User: How can a minibinder grip a surface that mixes acidic side chains, exposed backbone and greasy patches? The target is elongation factor 1-beta from Korarchaeum cryptofilum.

Target: MIAMARILAIYRVLLDGSISSDEAIQRIRKELEDKGFKLEGYDENPIGFGIVALNLKITAPEEDGITDAISSVLEELEGVSSVELDMVSRVG

Starting binder: SPYLNLPASEDNRKELYELADEVRELTDQLAALAGDDPQLQLIVETARNFYKKALKKIPKVTVGQFESKKTQHQKIIENLKKVRAYAQ

In silico complex, binder last:
């Protein structure tokens, strides 16, 4: 079996409080899956006053522009204030 | 349903613009109070980002999206009022 190359990326996402973090995570998972990406895990860090930072562990096929594509998916989601790529590595 | 994909009415879009303007006004008040407080500066930044996105999205809001968009604006407004009360 030929394993297709993938990347593992860690994104920091700041939520603005307009929707719950649970709802934001559900939407993130669905939109990533719709694009062939996968949310492997996440951590939440409440900043205070309804503002939450998420650390998202995402895998995706290794392709040109893949990290920009992931950022675009996340940036368009409701409740997302900002998106920052923290790290990316090749896996598998 | 195809009905839910129709554009929201002009009155509903106007209501959303009014709520967005309230977000902007509260955010400007908080910015004046924030000084160098990094937590307040972050709250101001997130509210400004919400406002910028709202202005882009409101022209495209559909019948099916209206109530959720209204609720989202109201939650931001409610939160900003709490922060203002705390910061004063």
């Amino acid at each position: 079996m030929i394993a297709m190359a993938r990347i593992l990326a860690i994104y920091r996402v700041l939520l603005d409080g307009s929707i719950s973090s649970d709802e934001a995570i559900q939407r993130i998972r669905k939109e990533l899956e719709d694009k062939g990406f996968k949310l492997e895990g996440y951590d939440e860090n409440p900043i205070g006053f309804g503002i939450v930072a998420l650390n998202l562990k995402i895998t995706a096929p290794e392709e040109d522009g893949i990290t920009d594509a992931i950022s675009s998916v996340l940036e368009e989601l409701e409740g997302v204030s900002s998106v920052e790529l923290d790290m990316v590595s090749r896996v598998g | 349903s195809p009905y839910l994909n129709l554009p929201a009415s002009e009155d509903n879009r106007k209501e959303l613009y009014e709520l967005a303007d309230e977000v902007r006004e509260l955010t400007d008040q908080l910015a004046a109070l924030a000084g160098d407080d990094p937590q307040l500066q972050l709250i101001v930044e997130t509210a400004r980002n919400f406002y910028k996105k709202a202005l882009k999205k409101i022209p495209k809001v559909t019948v099916g999206q209206f109530e959720s968009k209204k609720t989202q604006h109201q939650k931001i407004i409610e939160n900003l009022k709490k922060v203002r009360a705390y910061a004063q």

Reply: It has to cover nonpolar groups while leaving polar ones with partners, and this binder approaches the task with helices 2 and 3. Every structure here, and every gain, loss or neutral result, is computed rather than measured. Residues are the binder's unless marked as the target's, and each candidate is compared with the current lead, initially the starting binder.

User: What does K75F do in helix 3?

Reply: It is predicted to destabilize the complex greatly. K75 rests against target S18, whereas the phenylalanine candidate has no reliably modelled placement. An aromatic ring may be a poor substitute for a flexible, charged side chain beside this polar loop.

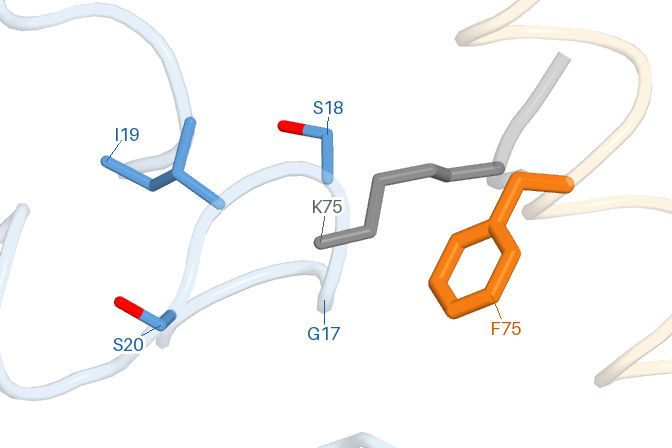
K75F is shown with the old side chain gray, the new one orange, and target G17, S18, I19 and S20 blue. In every panel, a dashed line is a polar contact in that particular model; the description keeps to bonds found in a majority of the models.

User: And its neighbor, I76S?

Reply: Computed binding goes down sharply. Isoleucine lies against target D16 and S18, but serine makes no lasting contact, and Q72 loses its hydrogen bond to target E78. A new salt bridge from K56 to target E76 does not compensate. The loop probably needs isoleucine's bulk to rest on.

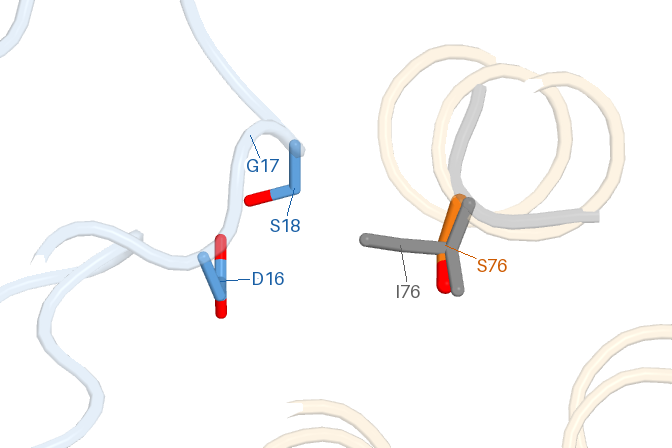
I76S is shown beside target D16, G17 and S18.

User: Farther along helix 3, how does V83M fare?

Reply: Computed binding is about unchanged. Both side chains touch target F49, suggesting that its ring accepts either nonpolar partner. Some contacts elsewhere drop out, including the hydrogen bond from Q39 to the backbone of target I47. The current lead keeps valine.

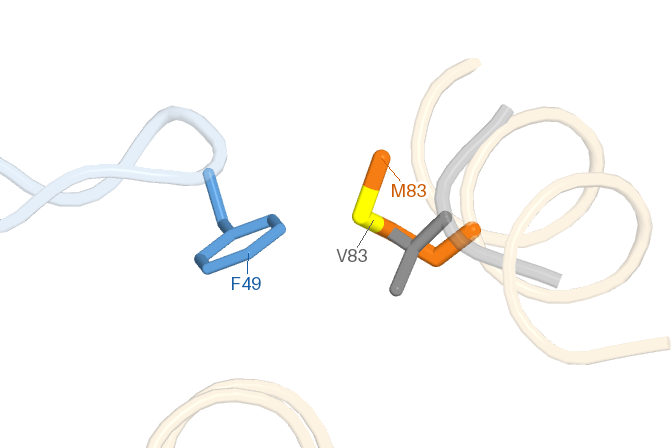
V83M is shown with target F49.

User: What about F50N in helix 2?

Reply: This candidate is predicted to bind far more weakly. Phenylalanine covers target S18, while asparagine instead hydrogen-bonds to target D16. Q72 also loses contact with target I19, and I76 with target D16. The new polar bond apparently cannot replace the ring's broad support of this loop.

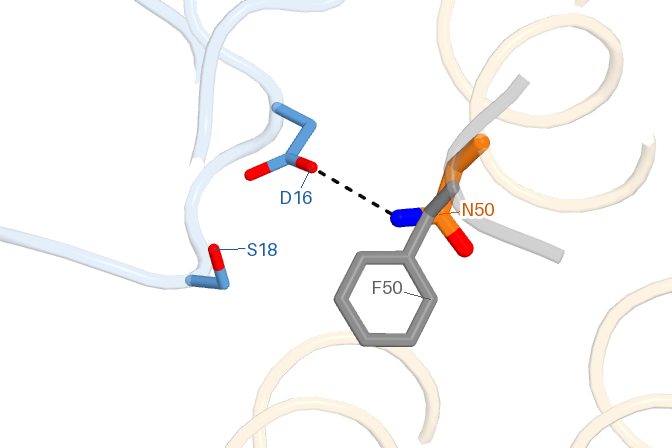
F50N is shown near target D16 and S18.

User: One turn along, what happens with K53Q?

Reply: The change is predicted to destabilize the complex strongly. Lysine hydrogen-bonds to the backbone of target E75, L77 and V80, where a helix ends. Glutamine holds no steady contact, probably because it lacks the reach and positive charge that suit those carbonyl oxygens.

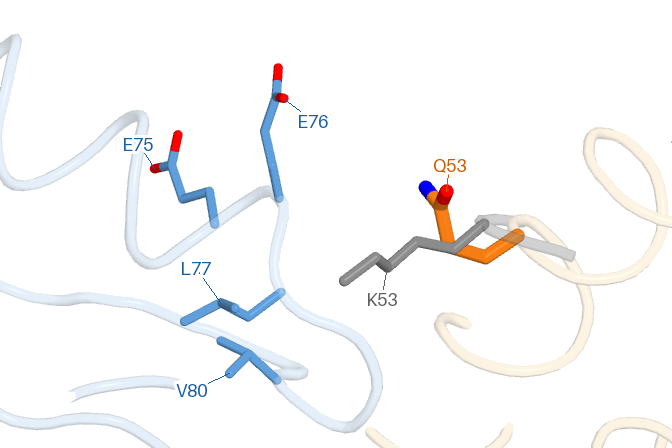
K53Q is shown with target E75, E76, L77 and V80.

User: And K57R, in the same helix?

Reply: Computed binding goes up, and this candidate becomes the current lead. Lysine only grazes target E76, whereas arginine hydrogen-bonds to its backbone, and K53 gains a salt bridge with target E75. Arginine's longer reach and broad, charged tip may suit this acidic stretch.

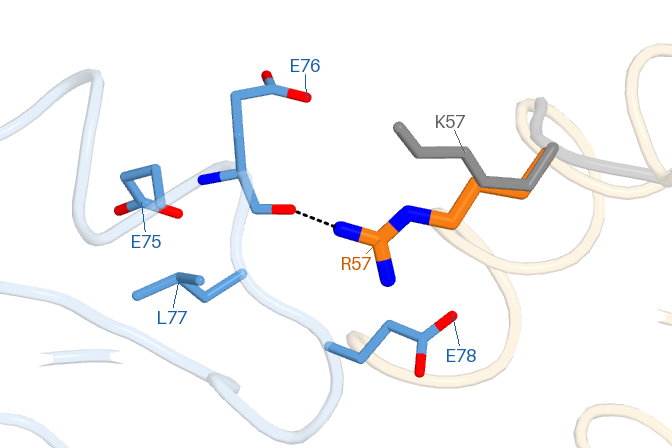
K57R is shown beside target E75, E76, L77 and E78.

User: What does Q72M do in helix 3?

Reply: It is predicted to bind about as tightly. Methionine keeps glutamine's contacts with target S18 and I19 and replaces the hydrogen bond to target E78 with simple packing. R57 gains a salt bridge to that glutamate, which may offset the loss. Q72 stays.

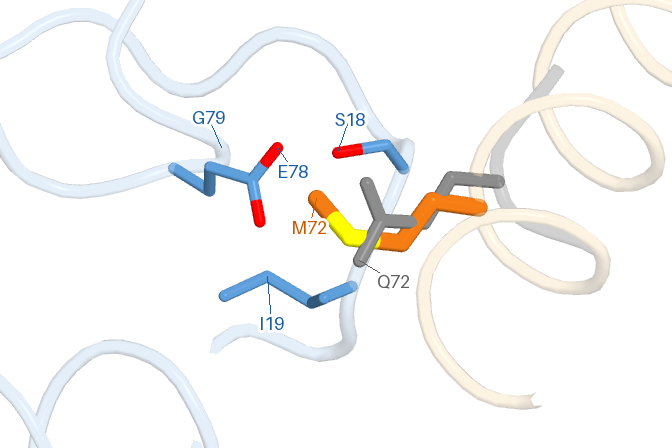
Q72M is shown with target S18, I19, E78 and G79.

User: How about T46L in helix 2?

Reply: Computed binding goes down steeply. Threonine nestles among target D16, I51 and S81, but with leucine the binder has no dependable docking position. The likely difficulty is fitting a larger side chain into a confined space.

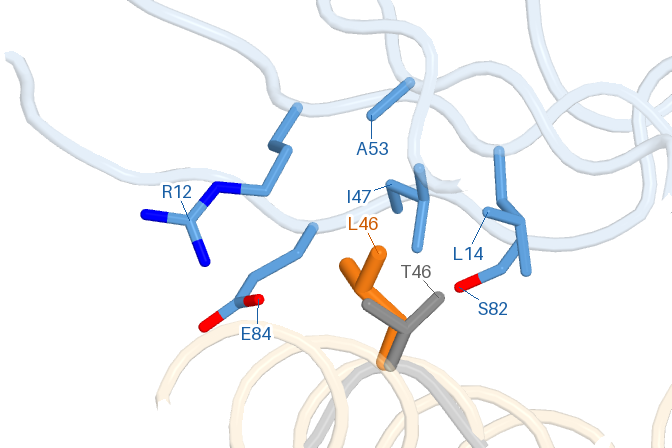
T46L is shown near target L14, I47 and S82, with the old binder laid onto the new pose.

User: One turn earlier, what about L42Y?

Reply: That candidate is predicted to bind much more weakly. Leucine meets the nonpolar strand residues L14 and I47 of the target. With tyrosine the modelled arrangement is uncertain, so it is only an inference that the rigid, hydroxyl-bearing ring fits poorly.

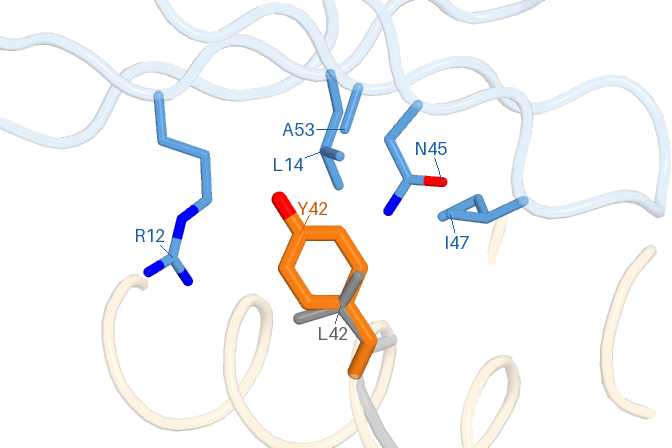
L42Y is shown near target L14, N45 and I47, with the old binder overlaid on the new pose.

User: And L42M?

Reply: Computed binding holds roughly level. Methionine touches target L14 and I47 just as leucine does, so a flexible aliphatic chain seems acceptable here. R57 loses its hydrogen bond to target E76 without evident cost. Leucine is retained.

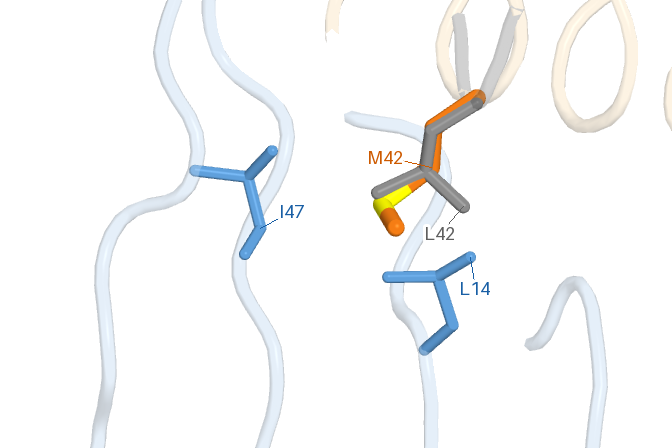
L42M is shown with target L14 and I47.

User: What comes of K82L in helix 3?

Reply: The change is predicted to leave the complex about as stable. Lysine leans on target F49, while leucine makes no persistent contact. That touch seems dispensable, perhaps because other binder residues surround the ring. The change is not kept.

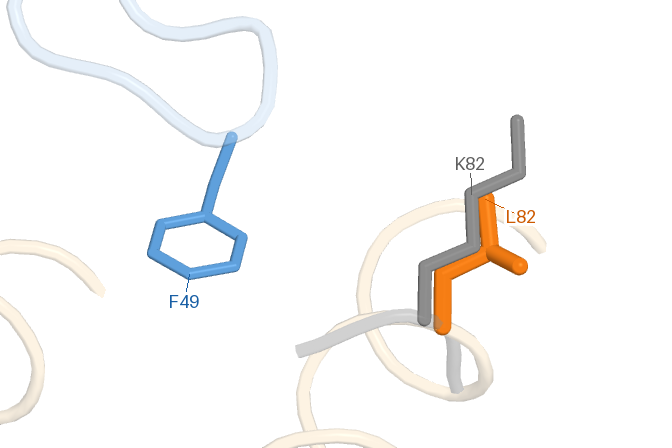
K82L is shown beside target F49.

User: Returning to helix 2, how does R57H compare?

Reply: Computed binding is much the same, and arginine stays. Histidine gives up the hydrogen bond to the backbone of target E76 and finds no steady partner, while K53 loses its salt bridge with target E75. The contacts do not explain this tolerance, which cautions against crediting arginine's advantage over lysine to those bonds alone.

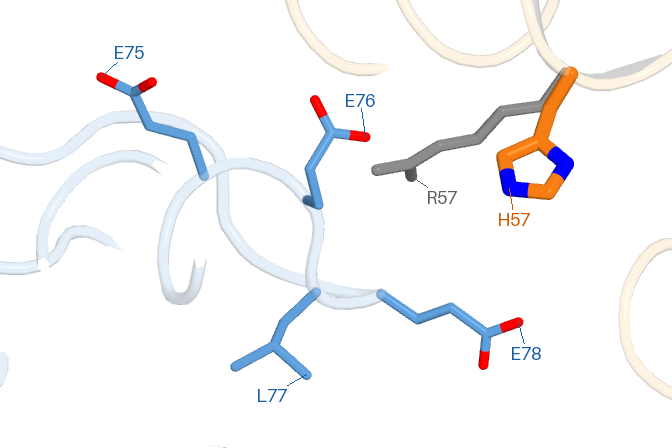
R57H is shown with target E75, E76, L77 and E78.

User: What about K82R?

Reply: This candidate is predicted to bind about equally well. Arginine preserves the charge but only brushes target F49, where lysine lies against the ring. Together with the leucine result, this suggests that position 82 contributes little. Lysine remains.

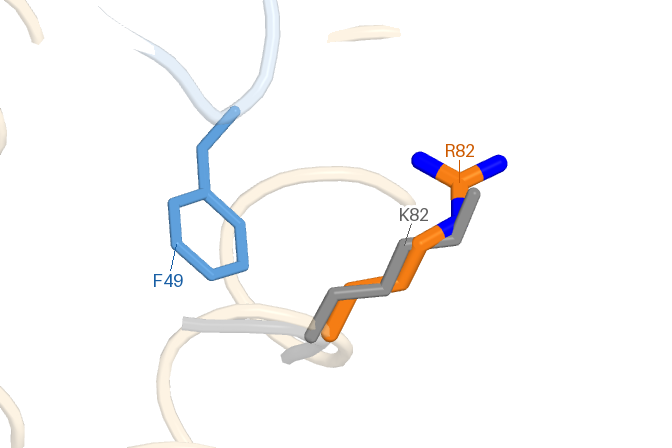
K82R is shown near target F49.

User: What is the effect of K53S?

Reply: It is predicted to destabilize the complex severely. In the current lead, lysine hydrogen-bonds to the backbone of target E75, V80 and S81 and pairs with the charge of target E75. The serine candidate cannot be placed with confidence. As with glutamine, a shorter, neutral group appears unable to anchor this region.

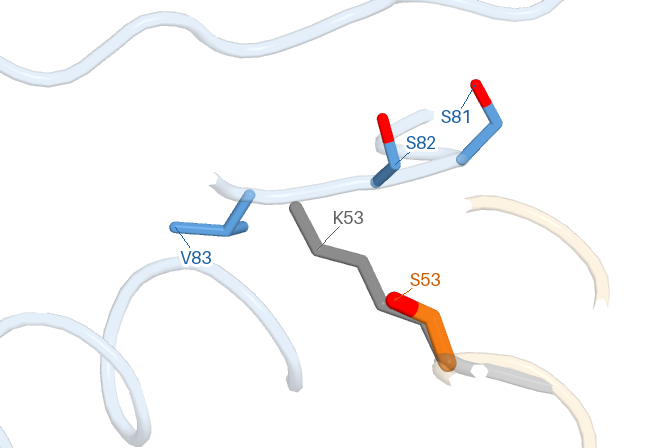
K53S is shown near target S81, S82 and V83, with the old binder laid onto the new pose.

User: How does T46H fare?

Reply: The candidate is predicted to bind far more weakly. Threonine's fit among target D16, I51 and S81 gives way to an uncertain arrangement. Histidine and leucine differ in polarity but are both larger than threonine, which points to size or shape.

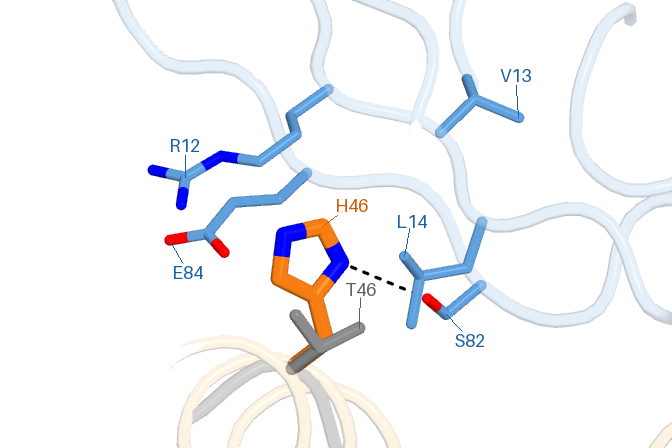
T46H is shown near target R12, L14 and S82, with the old binder overlaid on the new pose.

User: And T46V?

Reply: This change is predicted to stabilize the complex, and it joins K57R in the current lead. Valine keeps the contacts with target D16, I51 and S81, although L42 loses its hold on target L14 and I47. Swapping threonine's hydroxyl for a methyl preserves the compact, branched shape and probably lowers the cost of shedding water.

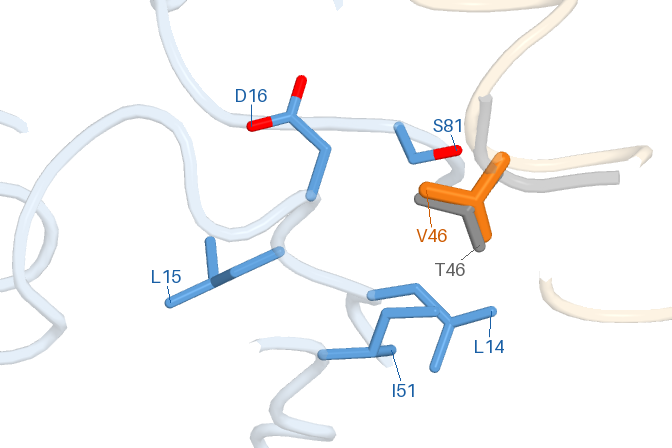
T46V is shown among target L14, D16, I51 and S81.

User: In helix 3, what does K75R do?

Reply: Computed binding hardly moves, so lysine stays. In the current lead it just skims target G17 and S18, while arginine hydrogen-bonds to the backbone of target S18. That bond may merely replace one to water. Unlike phenylalanine, both long, charged residues seem acceptable.

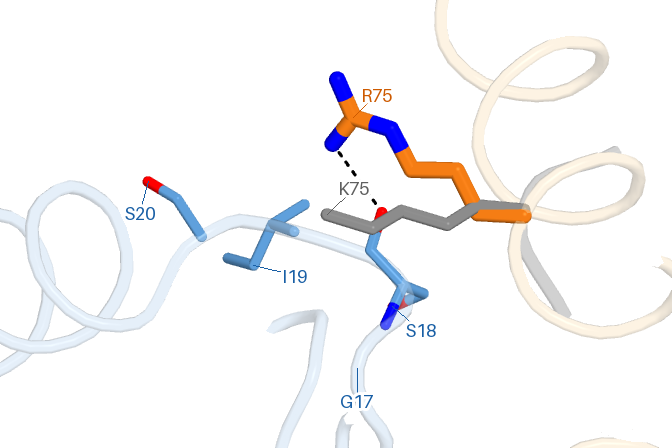
K75R is shown beside target G17, S18, I19 and S20.

User: What happens with V46M?

Reply: Computed binding goes down a long way. Methionine keeps valine's partners, reaches target L14 and adds a backbone hydrogen bond to target S81. However, N49 loses its hydrogen bonds to target S81, R57 loses its bond to target E76, and E45 approaches the like charge of target E84. The longer chain probably shifts the helix out of its fit.

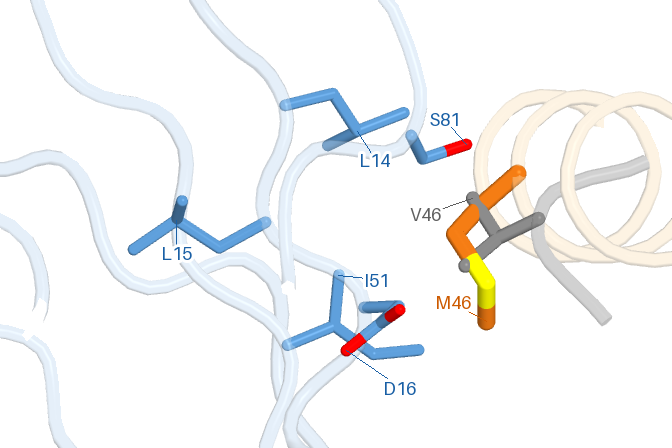
V46M is shown among target L14, D16, I51 and S81.

User: And Q39L, early in helix 2?

Reply: It is predicted to bind slightly more tightly and is carried forward. Glutamine hydrogen-bonds to the backbone of target I47 and rests on target F49, while leucine only grazes both. N79 gains a hydrogen bond to the backbone of target F49, but the contacts do not clearly explain the small gain.

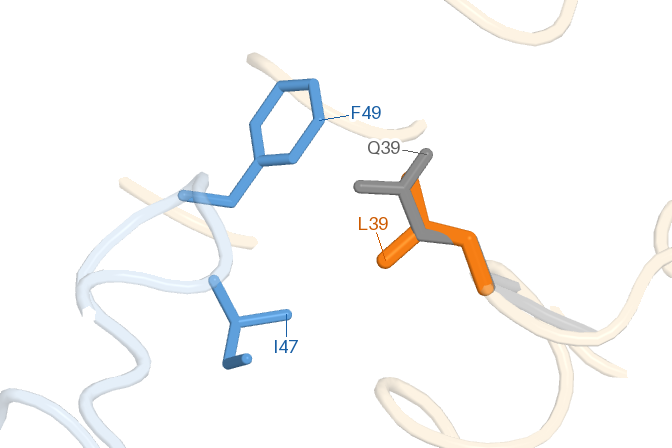
Q39L is shown with target I47 and F49.

User: Which candidate ranks best overall?

Reply: The one combining Q39L, T46V and K57R, which is predicted to bind far more tightly than the starting binder and has a confidently modelled interface.

Its sequence: SPYLNLPASEDNRKELYELADEVRELTDQLAALAGDDPLLQLIVEVARNFYKKALKRIPKVTVGQFESKKTQHQKIIENLKKVRAYAQ

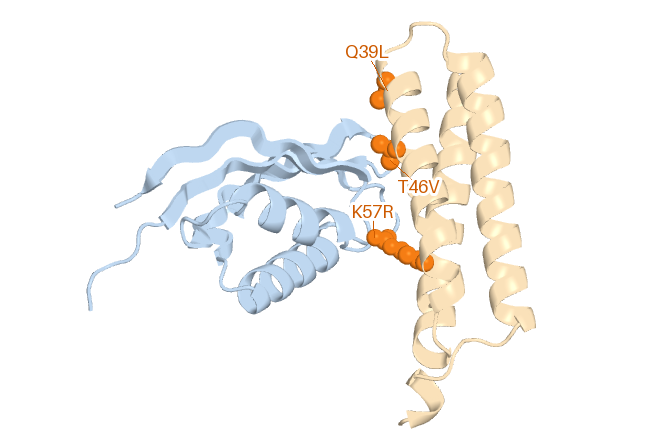
The whole complex is shown with the target pale blue, the binder pale orange, and Q39L, T46V and K57R as orange spheres.

User: So what does this target want from a binder?

Reply: The predictions favor a small, branched residue at position 46, valine above threonine, against target D16, I51 and S81. They favor lysine at 53 to reach the backbone around target E75 and V80, and the nonpolar bulk of F50 and I76 against the target loop carrying S18. In the model, N49 also hydrogen-bonds to target S81, while I43, N79 and Y86 help surround target F49, though no candidate tests those positions.

Elsewhere there is latitude: leucine or methionine at 42, arginine or histidine at 57, glutamine or methionine at 72, lysine or arginine at 75, valine or methionine at 83, and varied residues at 82. Leucine has a slight edge at 39.

The predictions argue against larger side chains at 46, tyrosine at 42, phenylalanine at 75, shorter neutral residues at 53, and small polar ones at 50 or 76. Extra contacts help little if the fit at these positions is lost.